# Reading a Binder Interface, One Mutation at a Time

The target is a polymerase nucleotidyl transferase domain-containing protein from an Actinomycetes bacterium, possibly one domain of it. The binder is a 67-residue minibinder that meets it mainly through two helices.

Target sequence: MRVLRGTADRLLPRSRRGPGVRLGRLAPSLPVPPRRVLEEIAGRFGLARVVVFGSAVRSDFGPGSDVDVLVEPEGRLGVDDVLGLRALLEDAFGRDVDLVNARFARAGVLRTAAAEGVVLYGRA

Starting binder sequence: MSSYLSESFRNWLLEALEEFIEMIEEGRRNGESERELVAMIRRFFERVRAQGEKYLRRARRRRRRRR

Predicted complex (target, then binder):
């Protein structure tokens, strides 16, 4: 029987050799998509900005928490694009995403995102 | 304002309504029949109903996680 050597080869310490990288106010347990993934998504859907807000940028983010994401499209998204964008963001974060299009967001949501949000893509 | 609707579902619904209005206006410009208009209306309502159920299931799942 072949000896299974994969466990030590996981090299979890290697993937963690750079602890302390902080993305502003983001919860430490939130997987942050690579920038190239965010750039692909933003390009595909014509997004000017992608902002994380809500519990993911506060102290009450937990293992089952959704990620609140506000996007600013350059044009109209369309209903199928909204659903497709949400699905791709969910894959990228590894979490359910509550997607908000800034075009239709209530003023209170926009103020919250502006006050506490972390910009993952686009201008501040 | 009350927050009975999730912000994301409200957002999706507003986008869907805007898209539906555009489809109706285009159909009228292209001379589509009243029968075709009624069919479009029925499909729109079914789409909204189906999507609303998905949003309700997500909302129920979130409440259970919060206890």
């Amino acid at each position: 029987m072949r000896v299974l050597r994969g466990t030590a080869d996981r090299l979890l310490p290697r993937s963690r050799r750079g602890p302390g990288v902080r993305l502003g106010r983001l919860a430490p347990s939130l997987p942050v998509p690579p920038r190239r993934v965010l750039e692909e998504i933003a390009g595909r859907f014509g997004l000017a900005r992608v902002v994380v807000f809500g519990s993911a940028v506060r102290s009450d983010f937990g293992p089952g928490s959704d990620v609140d994401v506000l996007v600013e499209p350059e044009g109209r998204l369309g209903v199928d694009d909204v659903l497709g964008l949400r699905a791709l963001l969910e894959d990228a974060f590894g979490r359910d995403v509550d997607l908000v299009n800034a075009r239709f967001a209530r003023a209170g949501v926009l103020r919250t995102a502006a006050a506490e949000g972390v910009v993952l893509y686009g201008r501040a | 304002m009350s927050s009975y609707l999730s912000e994301s579902f409200r957002n999706w619904l507003l986008e869907a309504l805007e898209e539906f209005i555009e489809m109706i206006e285009e159909g009228r410009r292209n001379g589509e029949s009243e029968r075709e208009l009624v069919a479009m209306i029925r499909r729109f309502f079914e789409r909204v109903r189906a999507q609303g159920e998905k949003y309700l299931r997500r909302a129920r799942r979130r409440r259970r996680r919060r206890r």

The site on the target mixes greasy and charged ground. V79, V82 and L83 offer a hydrophobic patch, with F104, V100 and V109 nearby. Around them sit basic residues (R76, R86, R103, R106) and acidic ones (D66, D80, E90, D96, D98). Every structure and every verdict here is computed; nothing was measured in a laboratory.

Each variant is compared with the running best, which at first is the starting design.

## 1. N11T

Binder N11, on helix 1, packs against the target's V100, N101 and F104, and its side chain hydrogen-bonds to the backbone of N101 and F104. Can N11T be regarded as beneficial for engagement of the target?

No, it is predicted to be inconsequential, and the running best stays. T11 keeps the bond to the N101 backbone but loses the one to F104, and now packs on V82 and N101. Elsewhere, binder R65 loses its salt bridge with target D66, while E18 and E19 gain packing. These small gains and losses may roughly cancel.

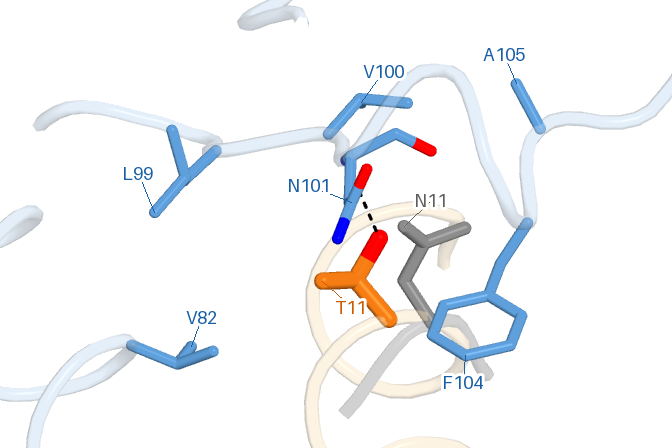
N11T beside target residues V82, N101 and F104, with the old side chain gray, the new one orange and the target's residues blue. Here and below, any dashes link polar atoms that lie close in one sampled model; the text goes by what most predictions agree on, which may be fewer bonds.

## 2. R47L

Binder R47, on helix 2, packs on the target's V79 and forms a salt bridge with D80. Rank R47L against the running best: which is predicted to bind the target more strongly?

The running best, by prediction, so R47 stays. The model gives no dependable placement for L47, so its contacts can't be read. A likely reason is charge: leucine can pack on a valine but cannot pair with D80.

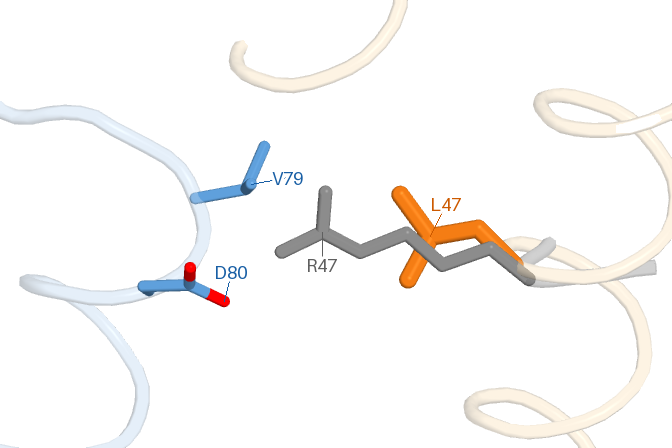
R47L beside target residues V79 and D80.

## 3. R61N

Binder R61, on helix 2, has one listed contact, a salt bridge with the target's D96. If the binder carried R61N, would its predicted binding get stronger?

No, it is expected to stay about the same, and the mutation is not carried forward. The pose of N61 is uncertain. Asparagine has no charge to offer D96, so that salt bridge probably contributes little on its own.

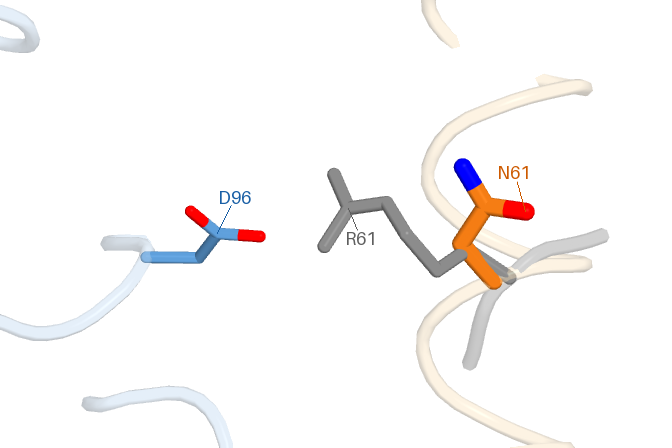
R61N beside target residue D96.

## 4. E18P + E22L + R65K

Binder E18 packs on the target's R76 and forms salt bridges with R76 and R103; E22 also pairs with R76. On helix 2, R65 packs on G64, hydrogen-bonds to its backbone and pairs with D66. Tag the E18P + E22L + R65K variant with one of: better, worse, tie.

Worse, according to the prediction, so all three are dropped. None of the new side chains is placed reliably. Proline and leucine remove two negative charges facing basic residues, which may explain the loss, though the three mutations can't be separated.

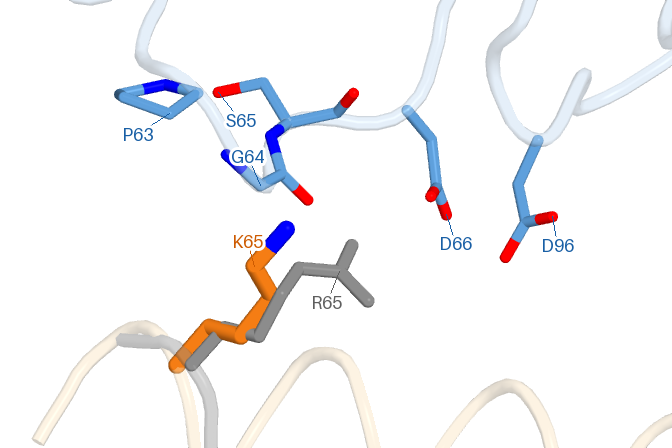
R65K, laid onto the earlier design's pose, beside target residues G64 and D66.

## 5. E15D

Binder E15, on helix 1, packs on the target's G78, V79 and F104 and hydrogen-bonds to the backbone of L77 and G78. Can E15D be regarded as beneficial for engagement of the target?

No, it is predicted to be detrimental, and E15 stays. D15 has no trustworthy pose. Aspartate keeps the charge but is shorter, so reach is the probable problem.

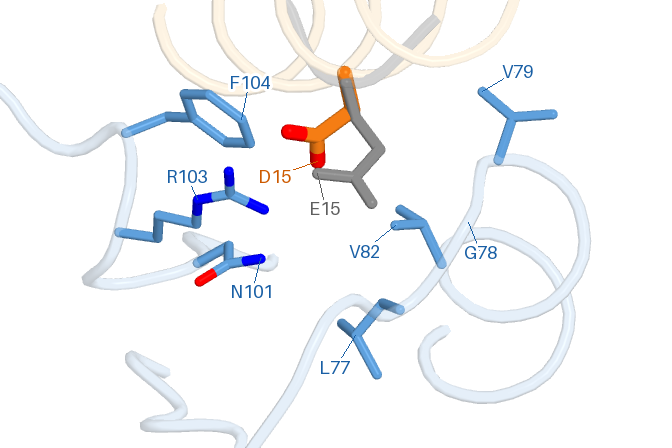
E15D, laid onto the earlier design's pose, beside target residues L77, G78, V79 and F104.

## 6. S8M + R10I + N11D

All three positions are on helix 1. Binder S8 only grazes the target's D98 and L99. R10 packs on R106, despite the like charge, and hydrogen-bonds to the backbone of F104. N11 has the contacts described in the first variant. Rank S8M + R10I + N11D against the running best: which is predicted to bind more strongly?

The running best is modelled as the stronger binder, and it remains unchanged. The three new side chains lack clear placements. Isoleucine cannot replace the side-chain hydrogen bond R10 makes, which may be part of the cost, but no single mutation can be blamed.

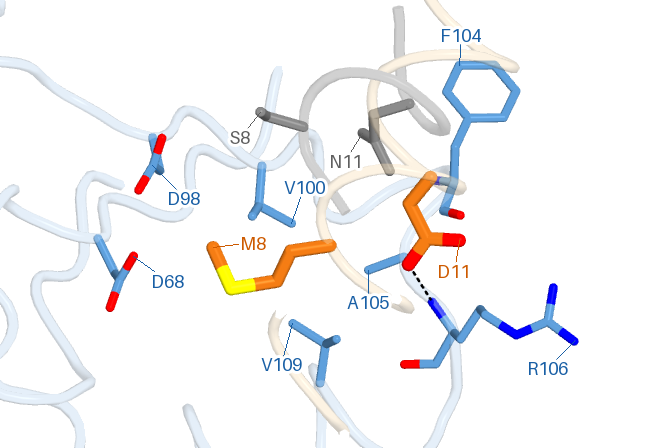
N11D and S8M beside target residues D98, V100, F104 and R106.

## 7. E15R + R62L

Binder E15 still touches L77, G78, V79 and F104 on the target. R62, on helix 2, packs on D66 and forms salt bridges with D66 and D98. If the binder carried E15R + R62L, would its predicted binding get stronger?

No, it is expected to weaken instead, so neither mutation is kept. Neither new residue can be placed with confidence. Leucine cannot pair with two aspartates, a plausible part of the loss, although E15R reverses a charge at the same time.

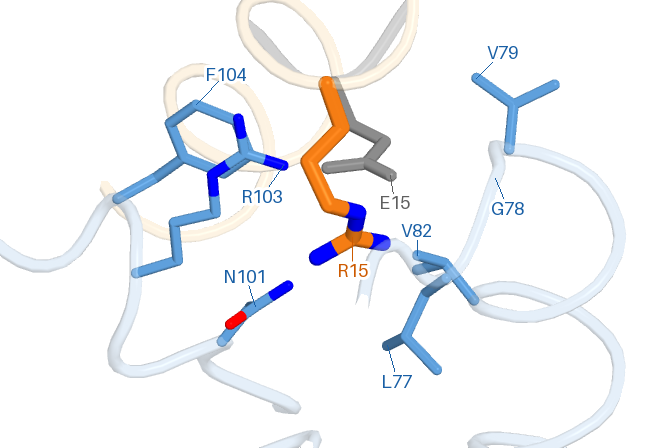
E15R, laid onto the earlier design's pose, beside target residues L77, G78, V79 and F104.

## 8. R10H + E18R + Y55H + R65L

Binder R10 reaches the F104 backbone and packs on R106; E18 pairs with R76 and R103; Y55 hydrogen-bonds to R86; R65 contacts G64 and D66. Tag the R10H + E18R + Y55H + R65L variant with one of: better, worse, tie.

Worse, as computed, and none of the four is carried forward. Their new contacts can't be read from the model. E18R sets a positive charge toward the target's R76 and R103, where repulsion is likely, but its share can't be isolated.

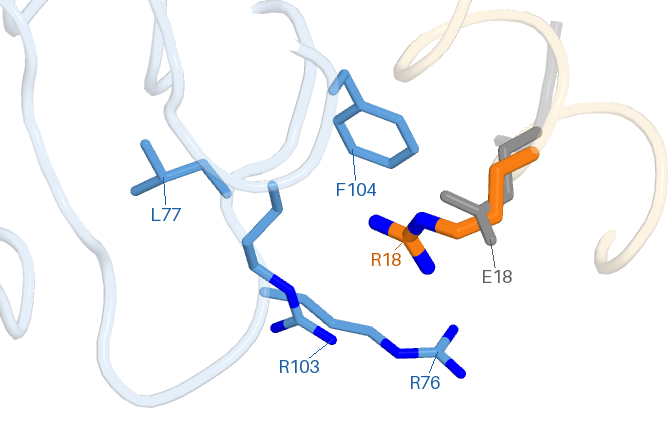
E18R beside target residues R76, R103 and F104.

## 9. N11S

Binder N11 is still in place, packing on V100, N101 and F104 and bonding to the backbone of N101 and F104. Can N11S be regarded as beneficial for engagement of the target?

Yes, it is predicted to be beneficial, and S11 joins the running best. S11 keeps the packing on V100 and the bond to the N101 backbone, but gives up the contacts with F104. Serine is small and still polar, which evidently suffices here. The contacts don't explain why fewer of them should score as an improvement.

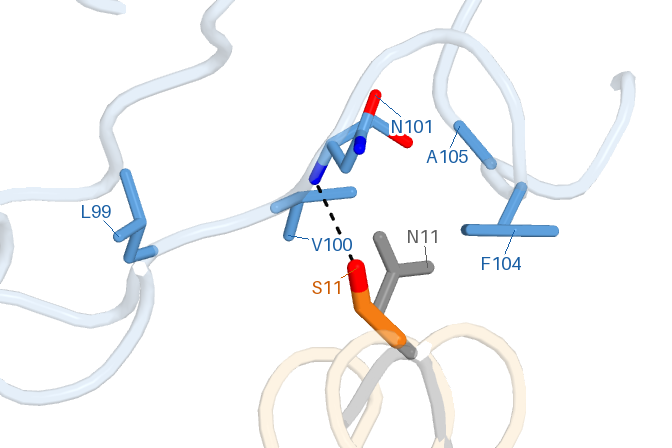
N11S beside target residues V100, N101 and F104.

## 10. E15D + R61Q

In the new running best, binder E15 packs on the target's L77, G78, V79 and F104, bonds to the backbone of L77 and G78, and also hydrogen-bonds to N101. R61 pairs with D96. Rank E15D + R61Q against the running best: which is predicted to bind more strongly?

The running best, by a wide predicted margin, so both mutations are rejected. Neither D15 nor Q61 settles into a clear pose. The shorter acid may again fall short, as E15D alone was unfavorable earlier; how much R61Q adds is unknown.

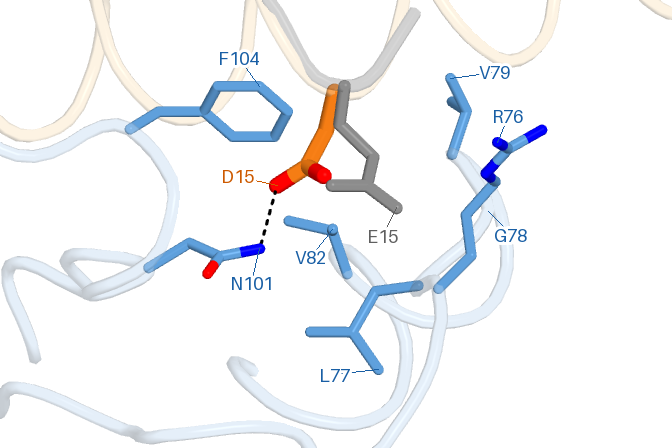
E15D beside target residues L77, G78, V79, N101 and F104.

## 11. E7Q + S11A + A16I + R58F

Binder E7 packs on the target's V100, R106 and V109, forms a salt bridge with R106 and bonds to its backbone. S11 touches V100 and N101, and A16 just reaches V79. On helix 2, binder R58 pairs with E90, packs on R86 and bonds to the backbone of V97. If the binder carried E7Q + S11A + A16I + R58F, would its predicted binding get stronger?

No, it is expected to weaken greatly, and all four are discarded. The new side chains have no reliable positions. Q7 and F58 are uncharged, so the salt bridges with R106 and E90 cannot form, a likely but unproven source of the loss.

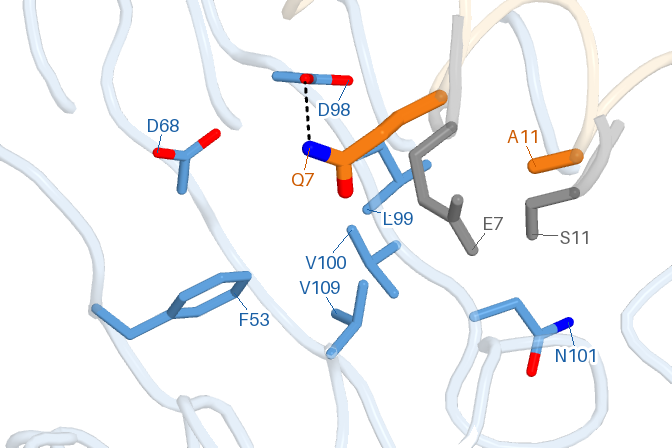
E7Q and S11A beside target residues V100, N101 and V109.

## 12. S8A + L14G + E18D + Q51T

Binder S8 packs on the target's D98, L14 on F104, and Q51 on L83. E18 packs on R76 and pairs with R76 and R103. Tag the S8A + L14G + E18D + Q51T variant with one of: better, worse, tie.

Better, by prediction, and all four are carried forward. A8 still packs on D98, G14 hardly meets F104, and T51 has no steady contact. D18 keeps the salt bridge with R103, loses R76 and packs on F104. Elsewhere, Y4 gains packing on F53 and D68, and the backbone of L5 bonds to D98, while E7, R10 and E15 each lose a hydrogen bond to the target's backbone. The gains near Y4 and L5 may outweigh those losses, but no one mutation earns the credit.

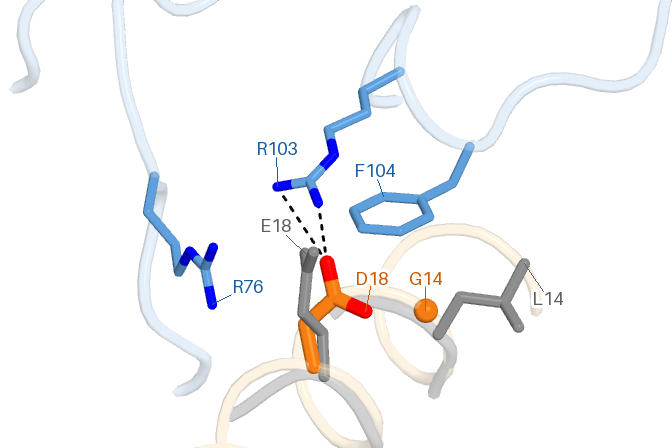
E18D and L14G beside target residues R76, R103 and F104.

## 13. M1S + K54D

Binder M1, in the loop before helix 1, only brushes the target's D60. K54, on helix 2, has no steady target contact. Can M1S + K54D be regarded as beneficial for engagement of the target?

Yes, it is predicted to be beneficial, and both mutations are kept. S1 makes no steady contact, while D54 forms a salt bridge with the target's R86. Binder E15 regains its bond to the L77 backbone, and E19 packs on V79. Opposite charges at D54 and R86 offer a plausible reason, though the pair was not split.

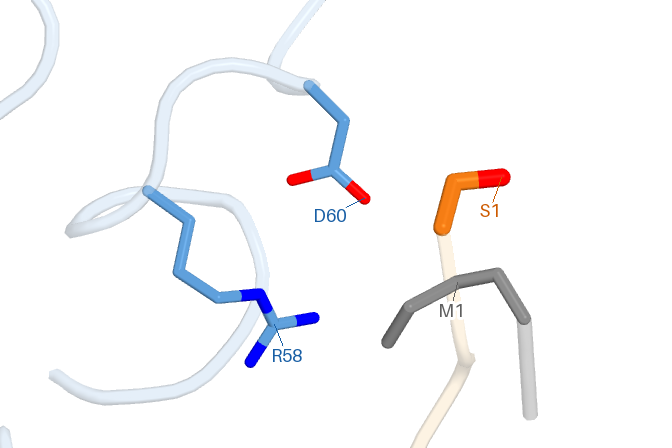
M1S beside target residues R58 and D60.

## 14. W12F + F44L + Y55F

Binder W12, on helix 1, packs on the target's V79, V82 and L83 and hydrogen-bonds to the backbone of V79. On helix 2, F44 has no steady contact and Y55 is now only at the edge of R86. Rank W12F + F44L + Y55F against the running best: which is predicted to bind more strongly?

The variant is predicted to be stronger, and it becomes the running best. F12 holds all three packing contacts without the hydrogen bond, L44 now packs on V79, and F55 stays at the edge of R86. E15 trades its contacts with L77 and G78 for packing on V82. Added hydrophobic contact at V79 may help, but the three mutations share the result.

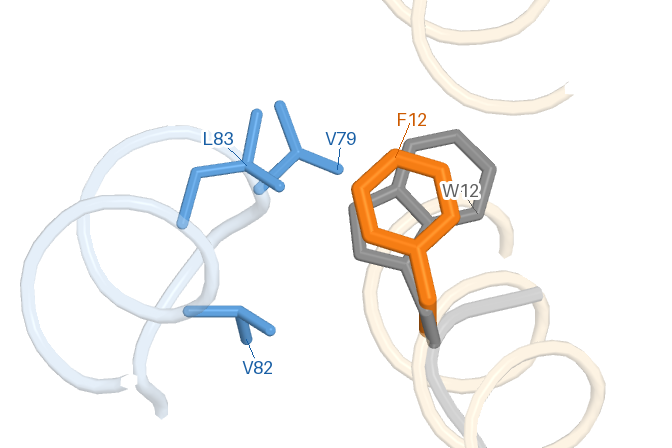
W12F beside target residues V79, V82 and L83.

## 15. S1Q + S11N + L17R + D18E

Binder S1 now hydrogen-bonds to the target's D66. S11 packs on V100 and bonds to the N101 backbone, L17 has no steady contact, and D18 pairs with R103 and packs on F104. If the binder carried S1Q + S11N + L17R + D18E, would its predicted binding get stronger?

No, it is expected to weaken greatly, so all four are refused. N11 recovers its contacts with N101 and F104, yet Q1 loses D66, E18 loses the salt bridge with R103, and Y4 loses its packing on F53, D68 and V109. Those losses may outweigh what N11 regains; the separate shares are unknown.

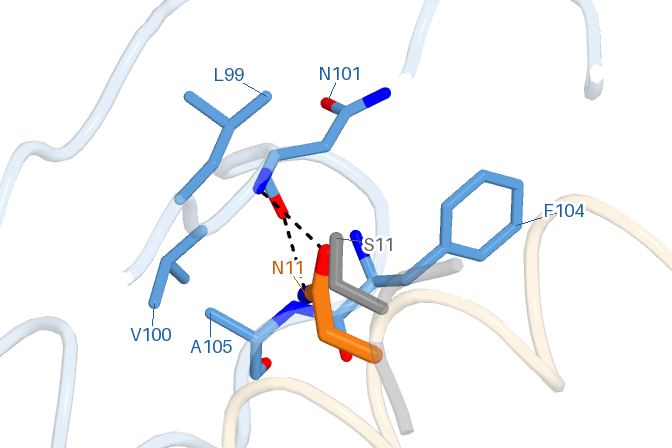
S11N beside target residues V100, N101 and F104.

## 16. E15S

Binder E15 now packs on the target's V82 and F104 and hydrogen-bonds to N101. Tag the E15S variant with one of: better, worse, tie.

Worse, the prediction says, and E15 stays. S15 keeps the hydrogen bond to N101 but loses the packing on V82 and F104. Serine is smaller, so lost packing is the probable reason.

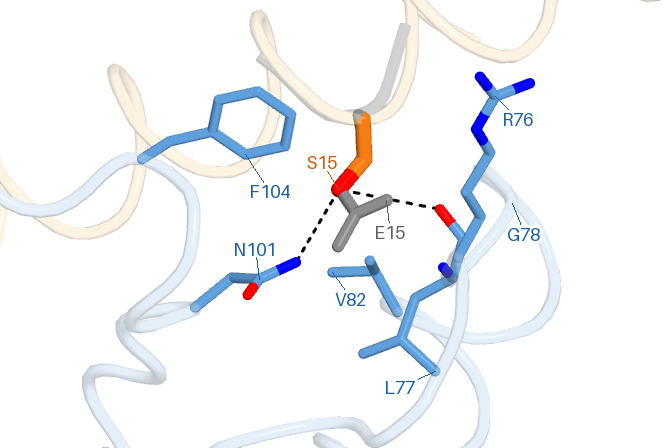
E15S beside target residues V82, N101 and F104.

## The overall best

The best design is the W12F + F44L + Y55F variant, which also carries M1S, S8A, N11S, L14G, E18D, Q51T and K54D. It is predicted to bind far better than the starting design.

Final binder sequence: SSSYLSEAFRSFLGEALDEFIEMIEEGRRNGESERELVAMIRRLFERVRATGEDFLRRARRRRRRRR

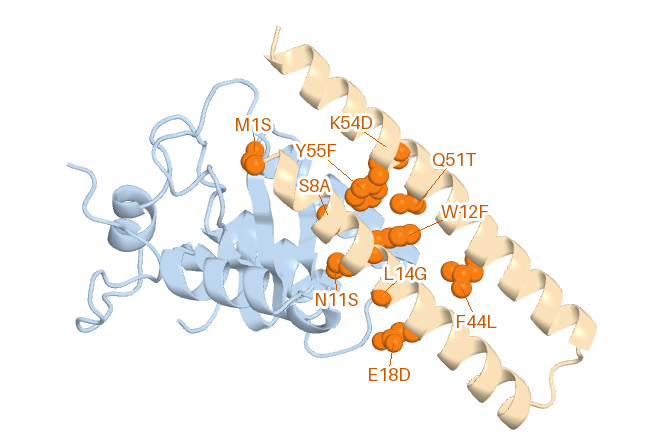
The whole final complex, target pale blue and binder pale orange, with the side chains that differ from the start as orange spheres.

## What this target wants from a binder

The predictions favor a greasy center with matched charges around it. At binder position 12, an aromatic side chain covers the target's V79, V82 and L83; phenylalanine serves in the best design, and leucine at 44 adds packing on V79.

Position 15 gives the clearest lesson. Glutamate is favored, and both aspartate and serine are predicted to be worse when tried alone. Position 11 favors small, polar serine: threonine merely matches the original asparagine, while aspartate, alanine and a return to asparagine appear only in losing groups.

On helix 2, R47 is worth keeping for D80, since leucine alone is unfavorable. R58, R62 and R65 face acidic target residues, and replacing them coincides with losses, though always in company. R61 looks more tolerant: asparagine alone changes little.

Facing the target's basic residues, acids fit best: E7 near R106, D18 near R103, D54 near R86. The evidence for each comes from grouped mutations, so it is suggestive only. What to avoid, on these predictions, is shortening E15, stripping the charge from R47, or pointing positive charge at R76 and R103.